# Design review: a minibinder against a bacterial copper-binding protein

A methionine on a strand, flanked along the chain by other methionines, gave this site its character: a greasy patch with charged side chains nearby. The target was a copper-binding protein from Pseudomonadota, and the binder was a 92-residue minibinder. All structures and binding outcomes described here were computed predictions, not measurements.

Target sequence: MLSVTAAAWTPGAFAQAAPANQAAAPASADLTDGEIRKVDKTTGKITIKHGRIKHLDMPAMTMVFQARDATLLDKVQAGDKVRFGADKDGEKLIVTDIQPIR

Starting binder: DLESEEEEIAREIEARIKRLIRMYANQLRDWKEIPFDEEEKREIREYLELAYRSLQRLLGRLEGYPEARRRMERLIRRFMREVRRFLREMDQ

In silico complex, binder last:
């Protein structure tokens, strides 16, 4: 039995976002900490173990994101710690910005 | 007219179930061969359990549409075989 406290974030939530055209990239204050688990440059996808993403009501977990721009993936590799911007396009998770942390 | 609206409602629910299953199946594929740690494995199991419950909730909305419900039940059962295979591989 689950006591649901994260009703706003259900896998495959049915809330439909606006069309594919996303808002501008978030300011640096909206960035989330994460660790890169996998980069797939062929598909443009990136798997990130991330902290809570407040503006998406996402708890900390490991999820796959679509890079908005393939050149974002050139800056990172598995194992890197990063700060990244994330957004939703419908049910698809998008990385809008990514910055390696040293 | 009512008949048309009820058929449209059932098709909408079916479309949602199919779209969710496609999305979850893609997620399973994208997760393959990642050496998850134990915390990540726990989170993945919980995520997939919630995914199943979401699909069951939508299936319940097809209670008045027995043929559609049967079709979607078979599809969900097929997807759950994929989930179980993934979980076995993740634990190895």
């Amino acid at each position: 039995m689950l006591s649901v406290t994260a009703a706003a974030w259900t896998p495959g939530a049915f809330a439909q976002a606006a069309p594919a055209n996303q808002a501008a990239a978030p300011a640096s204050a909206d960035l989330t900490d994460g660790e890169i688990r996998k980069v797939d440059k062929t598909t443009g996808k990136i798997t990130i173990k991330h902290g809570r993403i407040k503006h998406l009501d996402m708890p900390a977990m490991t999820m796959v994101f679509q890079a908005r721009d393939a050149t974002l993936l050139d800056k990172v590799q598995a194992g890197d710690k990063v700060r990244f911007g994330a957004d939703k396009d419908g049910e698809k998770l998008i990385v809008t910005d990514i910055q390696p942390i040293r | 007219d009512l008949e048309s609206e009820e058929e449209e409602i059932a098709r909408e629910i079916e479309a949602r179930i199919k779209r969710l299953i496609r999305m979850y199946a893609n997620q399973l594929r994208d997760w393959k061969e990642i050496p998850f740690d134990e915390e990540e494995k726990r989170e993945i199991r919980e995520y997939l359990e919630l995914a199943y419950r979401s699909l069951q909730r939508l299936l319940g909305r097809l209670e008045g549409y027995p043929e559609a419900r049967r079709r979607m039940e078979r599809l969900i059962r097929r997807f759950m075989r994929e989930v179980r295979r993934f979980l076995r591989e993740m634990d190895q």

The starting binder met the target with two helices and the loop between them. On helix 1, R19 and D30 formed salt bridges with target E91 and K45, respectively. The loop lay against target R37, K49 and T62, while Y47 on helix 2 rested on target W9, P11, M61 and M63. Every mutation below was in the binder, and each variant was built on and compared with the current lead, the best design up to that point.

## The acidic contacts of helix 1 and the loop

The D30E and E40R variant's predicted grip on the target was far looser than before. Binder D30 had paired with target K45 and touched V64, while binder E40 had formed a salt bridge with target R37 and a hydrogen bond with T62. The variant could not be placed reliably. An arginine facing target R37 and K49 plausibly caused repulsion, although the longer acid at position 30 may also have contributed.

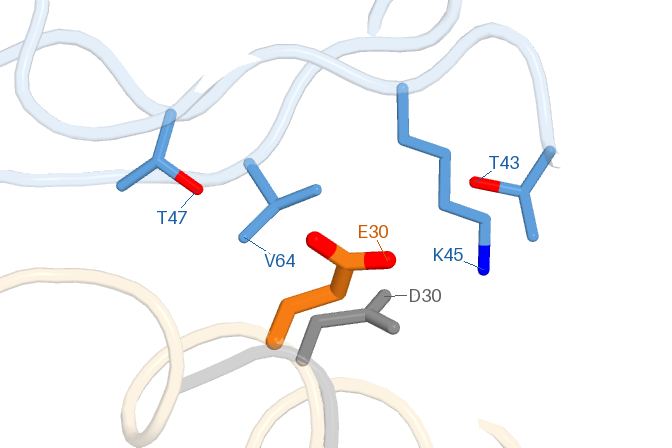
D30E, with the variant laid onto the earlier pose, showing the old side chain in gray, the new one in orange, and target T43, K45, T47 and V64 in blue. Only one of the repeated predictions is pictured each time, with dashes for its possible hydrogen bonds; only those that persist from model to model count as bonds in the text.

## The margins of the interface

Honestly, the L50R and A51W mutant looked like a wash in the predictions. On helix 2, L50 had grazed target P11, and in a shifted pose the arginine only brushed target D57 and P59. Position 51 made no lasting contact with either side chain. Binder Q27 gained a hydrogen bond to the backbone of target V64, without net benefit.

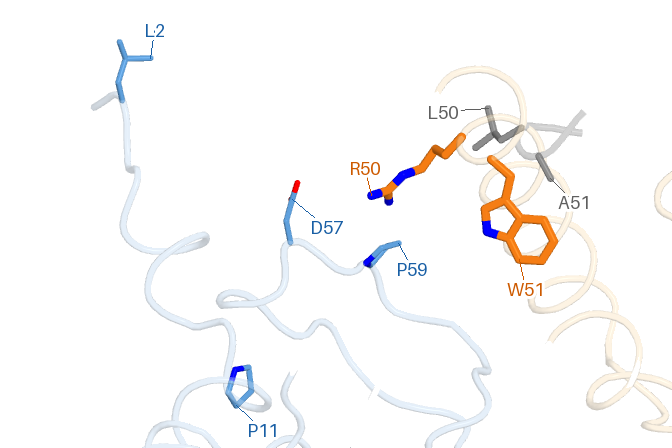
L50R and A51W, with target L2, P11, D57 and P59.

As a result of L20M and Y24F, predicted affinity was neither gained nor lost. On helix 1, the new methionine reached target G12, and the phenylalanine kept the tyrosine's contact with target P11, suggesting that the hydroxyl was dispensable. The pose moved, and binder R22 picked up a salt bridge with target E91.

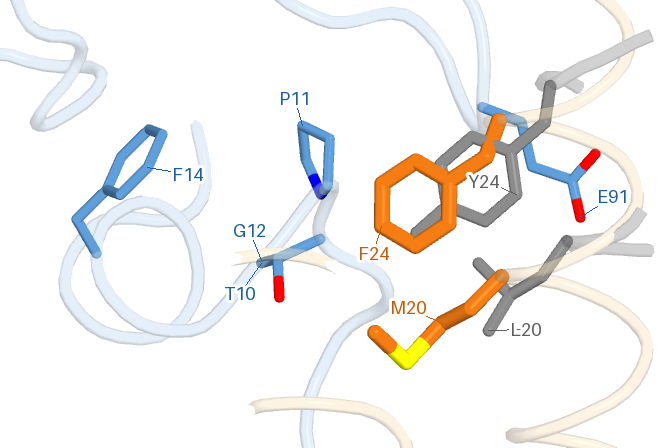
Y24F and L20M, with target T10, P11, G12, F14 and E91.

For E39D, modelled binding was steady. This loop glutamate had only skimmed target K49, and the shorter aspartate kept the charge but made no stable contact. There was apparently little to lose.

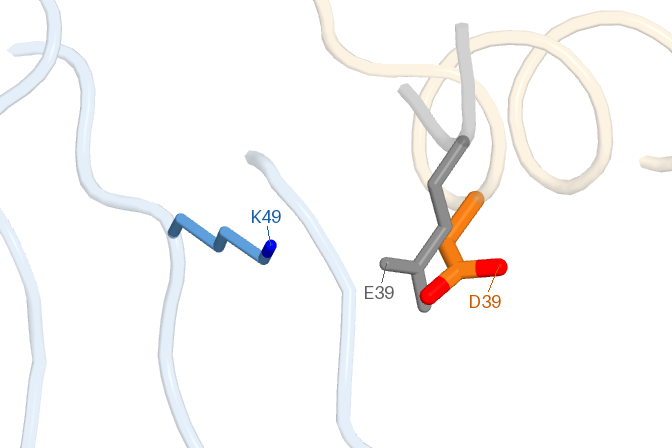
E39D, with target K49.

## The contacts from helix 1 through helix 2

The predicted affinity conferred by R19K, Y24W and E40N trailed that of the current lead. Binder R19 had paired with target E91, Y24 had leaned on target P11, and E40 had engaged target R37, K49 and T62. No dependable pose emerged afterward. Removing the acid at position 40 was again a reasonable suspect, but the shorter base and bulkier ring on helix 1 could not be excluded.

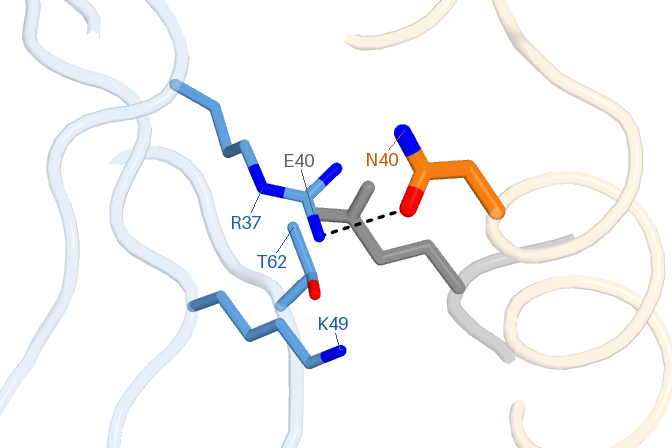
E40N, with target R37, K49 and T62.

The Y47L variant's computed grip was looser than before. The tyrosine had spanned target W9, P11, M61 and M63, and with leucine the binder's placement became uncertain. Methionine and proline both pack well against aromatic faces, so a smaller, branched side chain probably filled this spot poorly despite being hydrophobic.

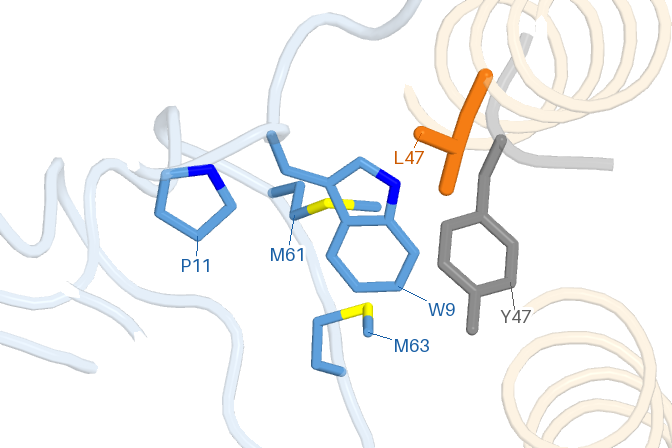
Y47L, with target W9, P11, M61 and M63.

The L20Y, D37E and Y47I mutant looked like a step backward in predicted binding. Binder L20 had made no regular contact, D37 had paired with target K49, and Y47 had covered the methionine patch. The new pose was too uncertain to interpret. The result fit a need for a ring at position 47, though it did not isolate that mutation.

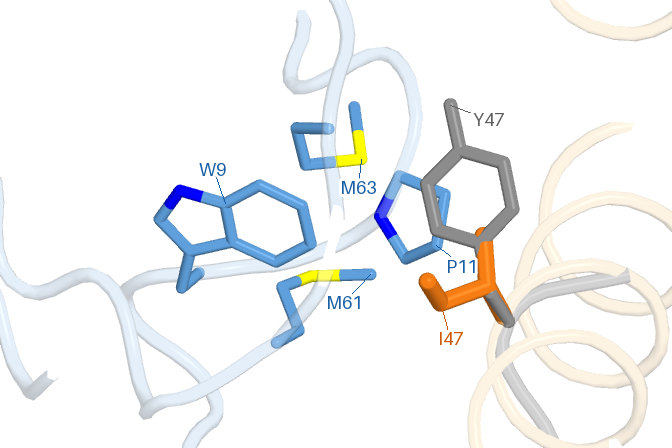
Y47I, with the variant laid onto the earlier pose beside target W9, P11, M61 and M63.

As a result of Q27L and I34L, predicted affinity was lost. Q27 on helix 1 had lain against target M63, and I34 in the loop against target R37, K38 and T47. The variant found no convincing pose. Either the loss of glutamine's polar tip or the altered branching at position 34 could have been responsible.

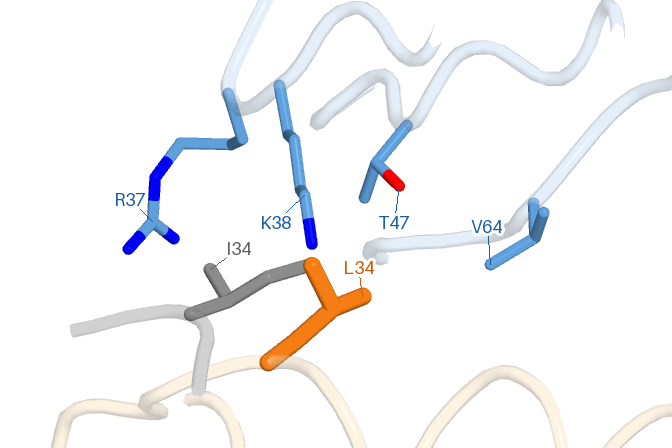
I34L, with target R37, K38, T47 and V64.

## Helix 2 and the methionine patch

For R53D, computed binding held steady. Neither side chain had a persistent target contact at this helix 2 position, which probably explained why a full charge reversal was tolerated.

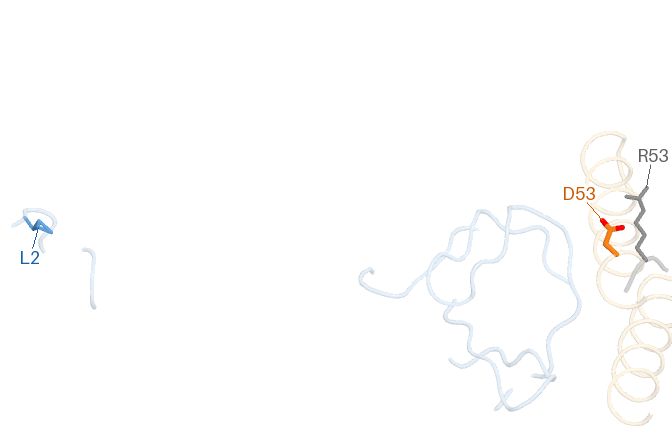
R53D, with target L2.

The affinity expected from Y47F and S54H roughly equalled that of the current lead. The pose shifted, and of the tyrosine's partners the phenylalanine retained only target M61. Farther along helix 2, histidine gave up the serine's faint contact with target T10.

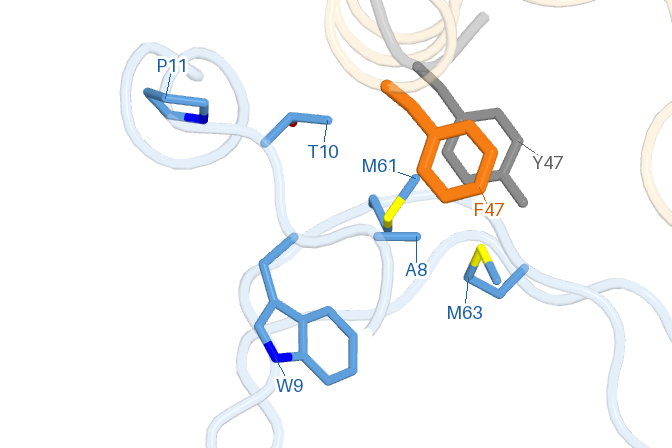
Y47F in the double mutant, with target A8, W9, T10, P11, M61 and M63.

With Y47F alone, the predicted grip was no tighter or looser than before. The ring stayed against target P11 and M61, losing W9 and M63 at no evident cost. Set beside Y47L, this suggested that the aromatic ring mattered and its hydroxyl did not. The starting design remained the current lead.

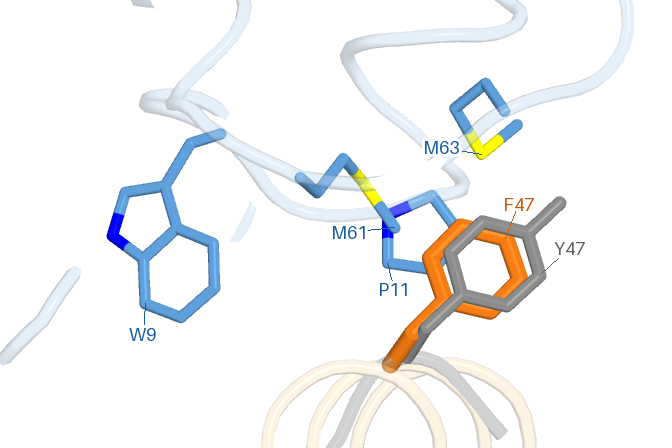
Y47F alone, with target W9, P11, M61 and M63.

## The loop and the adjoining part of helix 2

Honestly, the D37H mutant looked like an improvement in predicted binding, and it became the current lead. The aspartate's salt bridge with target K49 disappeared, and the histidine only grazed target R37. The binder settled into a different pose, in which its Q27 hydrogen-bonded to the backbone of target V64. That bond had also appeared with L50R and A51W without benefit, so it was an incomplete explanation. Thinning the loop's cluster of acids may have allowed a better overall fit.

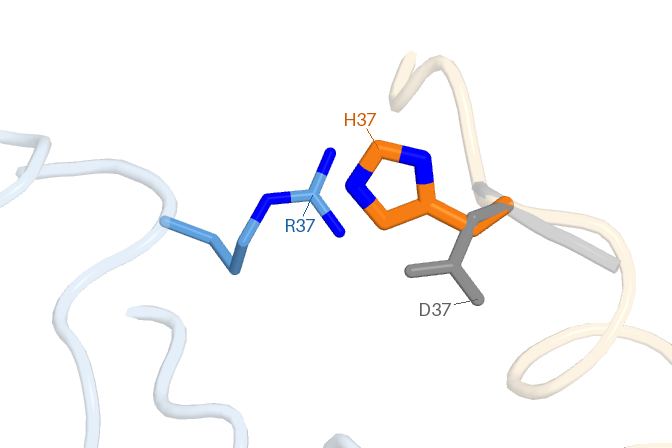
D37H, with the old binder laid onto the new pose beside target R37.

As a result of R45T and E46K, modelled affinity was lost, and both were dropped. Neither helix 2 position held a target contact before or after, so the contacts did not explain the result. Threonine suits helices poorly, and the charge changes may have disturbed interactions within the binder.

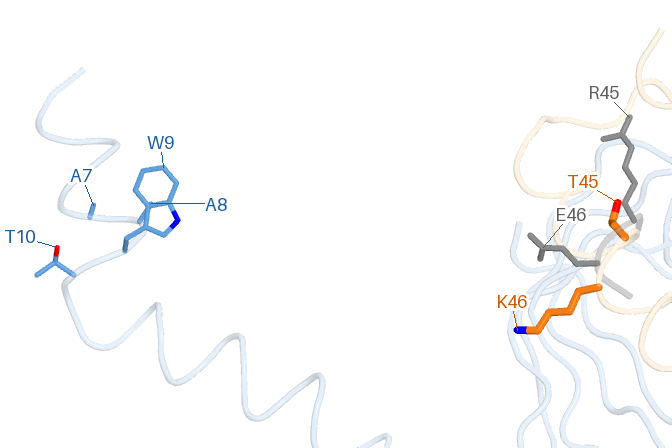
E46K and R45T, with target A7, A8, W9 and T10.

## Helix 1 and the target loop around E91

For M23L and E39V, predicted binding was higher, and both joined D37H in the current lead. Binder M23 had touched target E91, whereas leucine also reached K92 and L93. Binder E39, which by then formed a salt bridge with target K49, gave way to a valine with no steady partner.

The pose shifted as well. Binder E40 traded its salt bridge with target R37 for contact with M61 and a hydrogen bond to the T62 backbone, and binder E43 met target P59. The hydrogen bonds from binder Q27 to target V64 and from binder P35 to target R37 were lost. Broader packing may have outweighed these polar losses, but neither mutation could be credited alone.

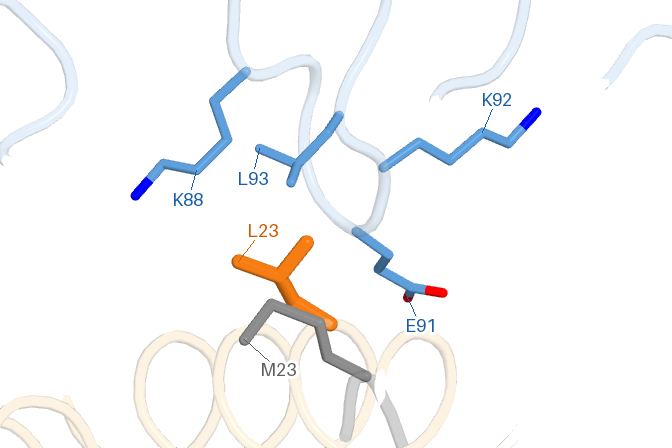
M23L, with target K88, E91, K92 and L93.

The computed affinity conferred by R19T, R22K and L50A exceeded that of the current lead, and all were carried forward. Threonine at position 19 touched target G90 as well as E91, and lysine at position 22 preserved the salt bridge with target E91. Position 50 stayed out of contact. Binder N26 gained a hydrogen bond to the backbone of target E91 and Q27 reached target L93, while binder I34 eased away from target T47. Smaller side chains may have let helix 1 sit more snugly against the target loop.

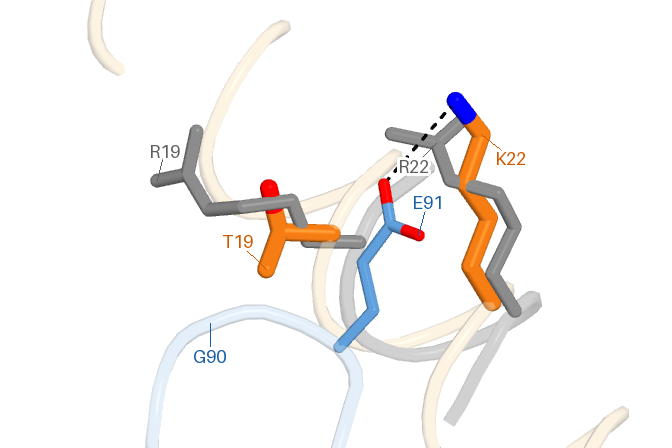
R19T and R22K, with target G90 and E91.

## Helix 1 along the target strands

The Q27W variant's predicted grip was far looser than before, and it was set aside. The glutamine had fitted against target M63 and L93, and with tryptophan no credible pose remained. The large, rigid indole probably overfilled the space. Q27L had also been part of a losing variant, so shape or polarity may have mattered along with size.

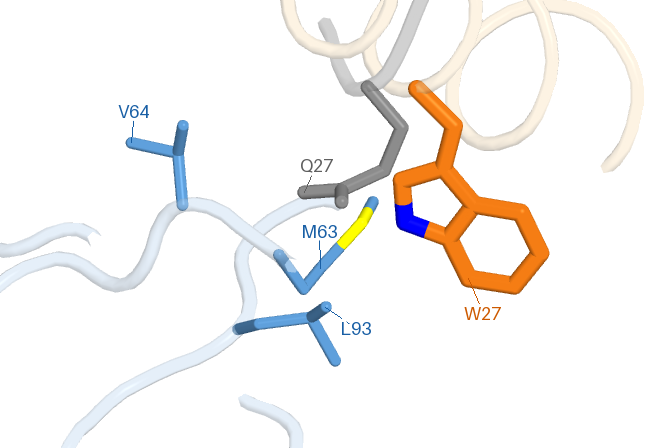
Q27W, with target M63, V64 and L93.

The W31L mutant looked like an improvement in the predictions and became the current lead. The tryptophan had packed against target M61 and M63 and hydrogen-bonded to the T62 backbone. Leucine kept only the M63 contact, and binder T19 lost touch with target E91. These losses did not account for the gain, though a compact, helix-favoring side chain may have been easier to accommodate beside the strand.

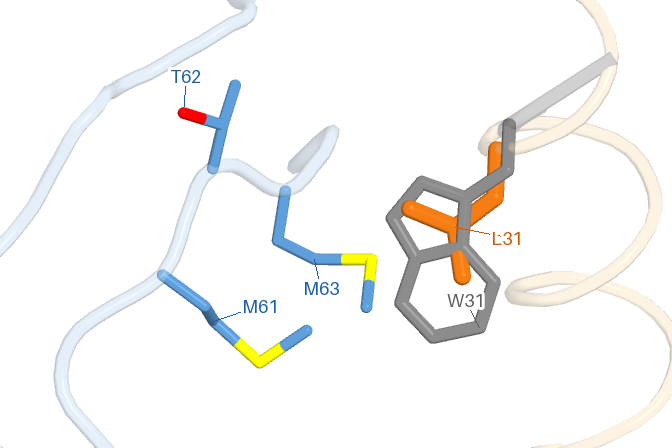
W31L, with target M61, T62 and M63.

## The edge of helix 1 and the loop

As a result of K18L, expected affinity was neither gained nor lost, and the lysine was kept. Neither residue engaged the target from this helix 1 position, so the added hydrophobic surface apparently had nothing to meet.

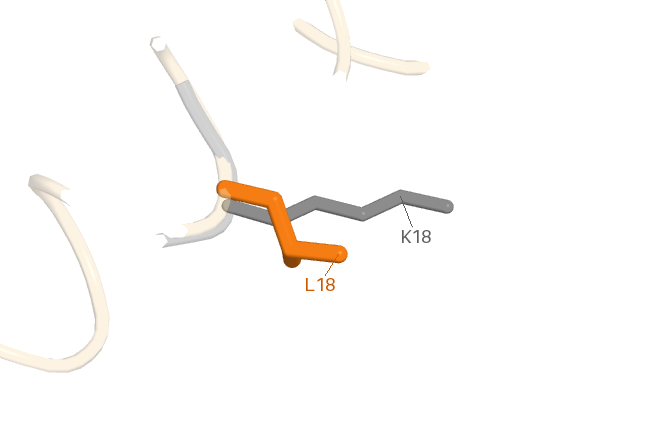
K18L, with no target residue near enough to be drawn.

For I34V and H37D, predicted binding was far lower, and the current lead stood. Binder I34 had lightly touched target T47, T62 and V64, and valine settled onto T47. Binder H37 had had no regular partner, while aspartate restored the salt bridge with target K49. Binder P35 and E40 regained their bonds to target R37, and binder D30 packed against target K45.

In exchange, binder Q27 left target L93, and binder E40 lost target M61 and the T62 backbone. The loop seemed to have been drawn back toward the target's basic residues at the expense of better contacts. The earlier D37H result pointed to the aspartate, although a contribution from I34V remained possible.

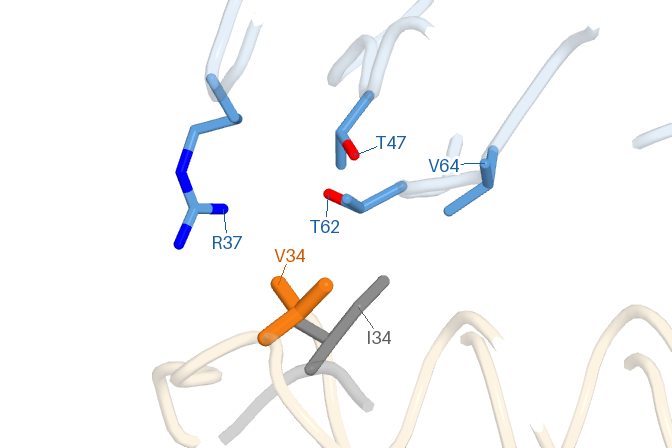
I34V, with target R37, T47, T62 and V64.

## The interface as a whole

The best design was the W31L variant, which also carried R19T, R22K, M23L, D37H, E39V and L50A. It was predicted to bind far better than the start, with a confidently modelled interface.

Final binder: DLESEEEEIAREIEARIKTLIKLYANQLRDLKEIPFHEVEKREIREYLEAAYRSLQRLLGRLEGYPEARRRMERLIRRFMREVRRFLREMDQ

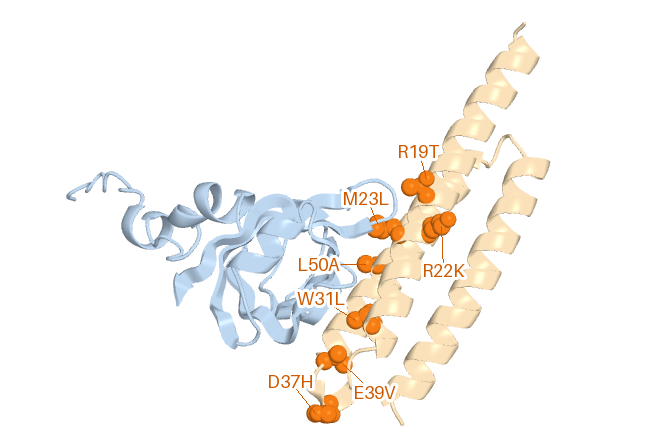
The final complex, with the target in pale blue, the binder in pale orange, and side chains that differ from the start as orange spheres.

On helix 1, the predictions favored modest side chains fitted closely to the target. Binder L23 lay against target K88 and E91 through L93, T19 met target G90, and K22 and N26 held the side chain and backbone of target E91, respectively. Glutamine at 27 and leucine at 31 suited target M63, and binder D30 kept its pairing with target K45. In the loop, the favored designs retained E40, hydrogen-bonded to target T62, and had histidine at 37. On helix 2, E43 rested on target P59, and position 47 appeared to need an aromatic ring against target M61. Several of these preferences came only from combined mutations or from residues never varied, so they were less certain than those at 31, 37 and 47.

The predictions argued against tryptophan at 27 or 31, an aliphatic residue at 47, aspartate at 37 and, more tentatively, replacing E40 or changing R45 and E46 together. Overall, they favored close packing and backbone hydrogen bonds along the target's methionine strand and E91 loop over salt bridges to target R37 and K49.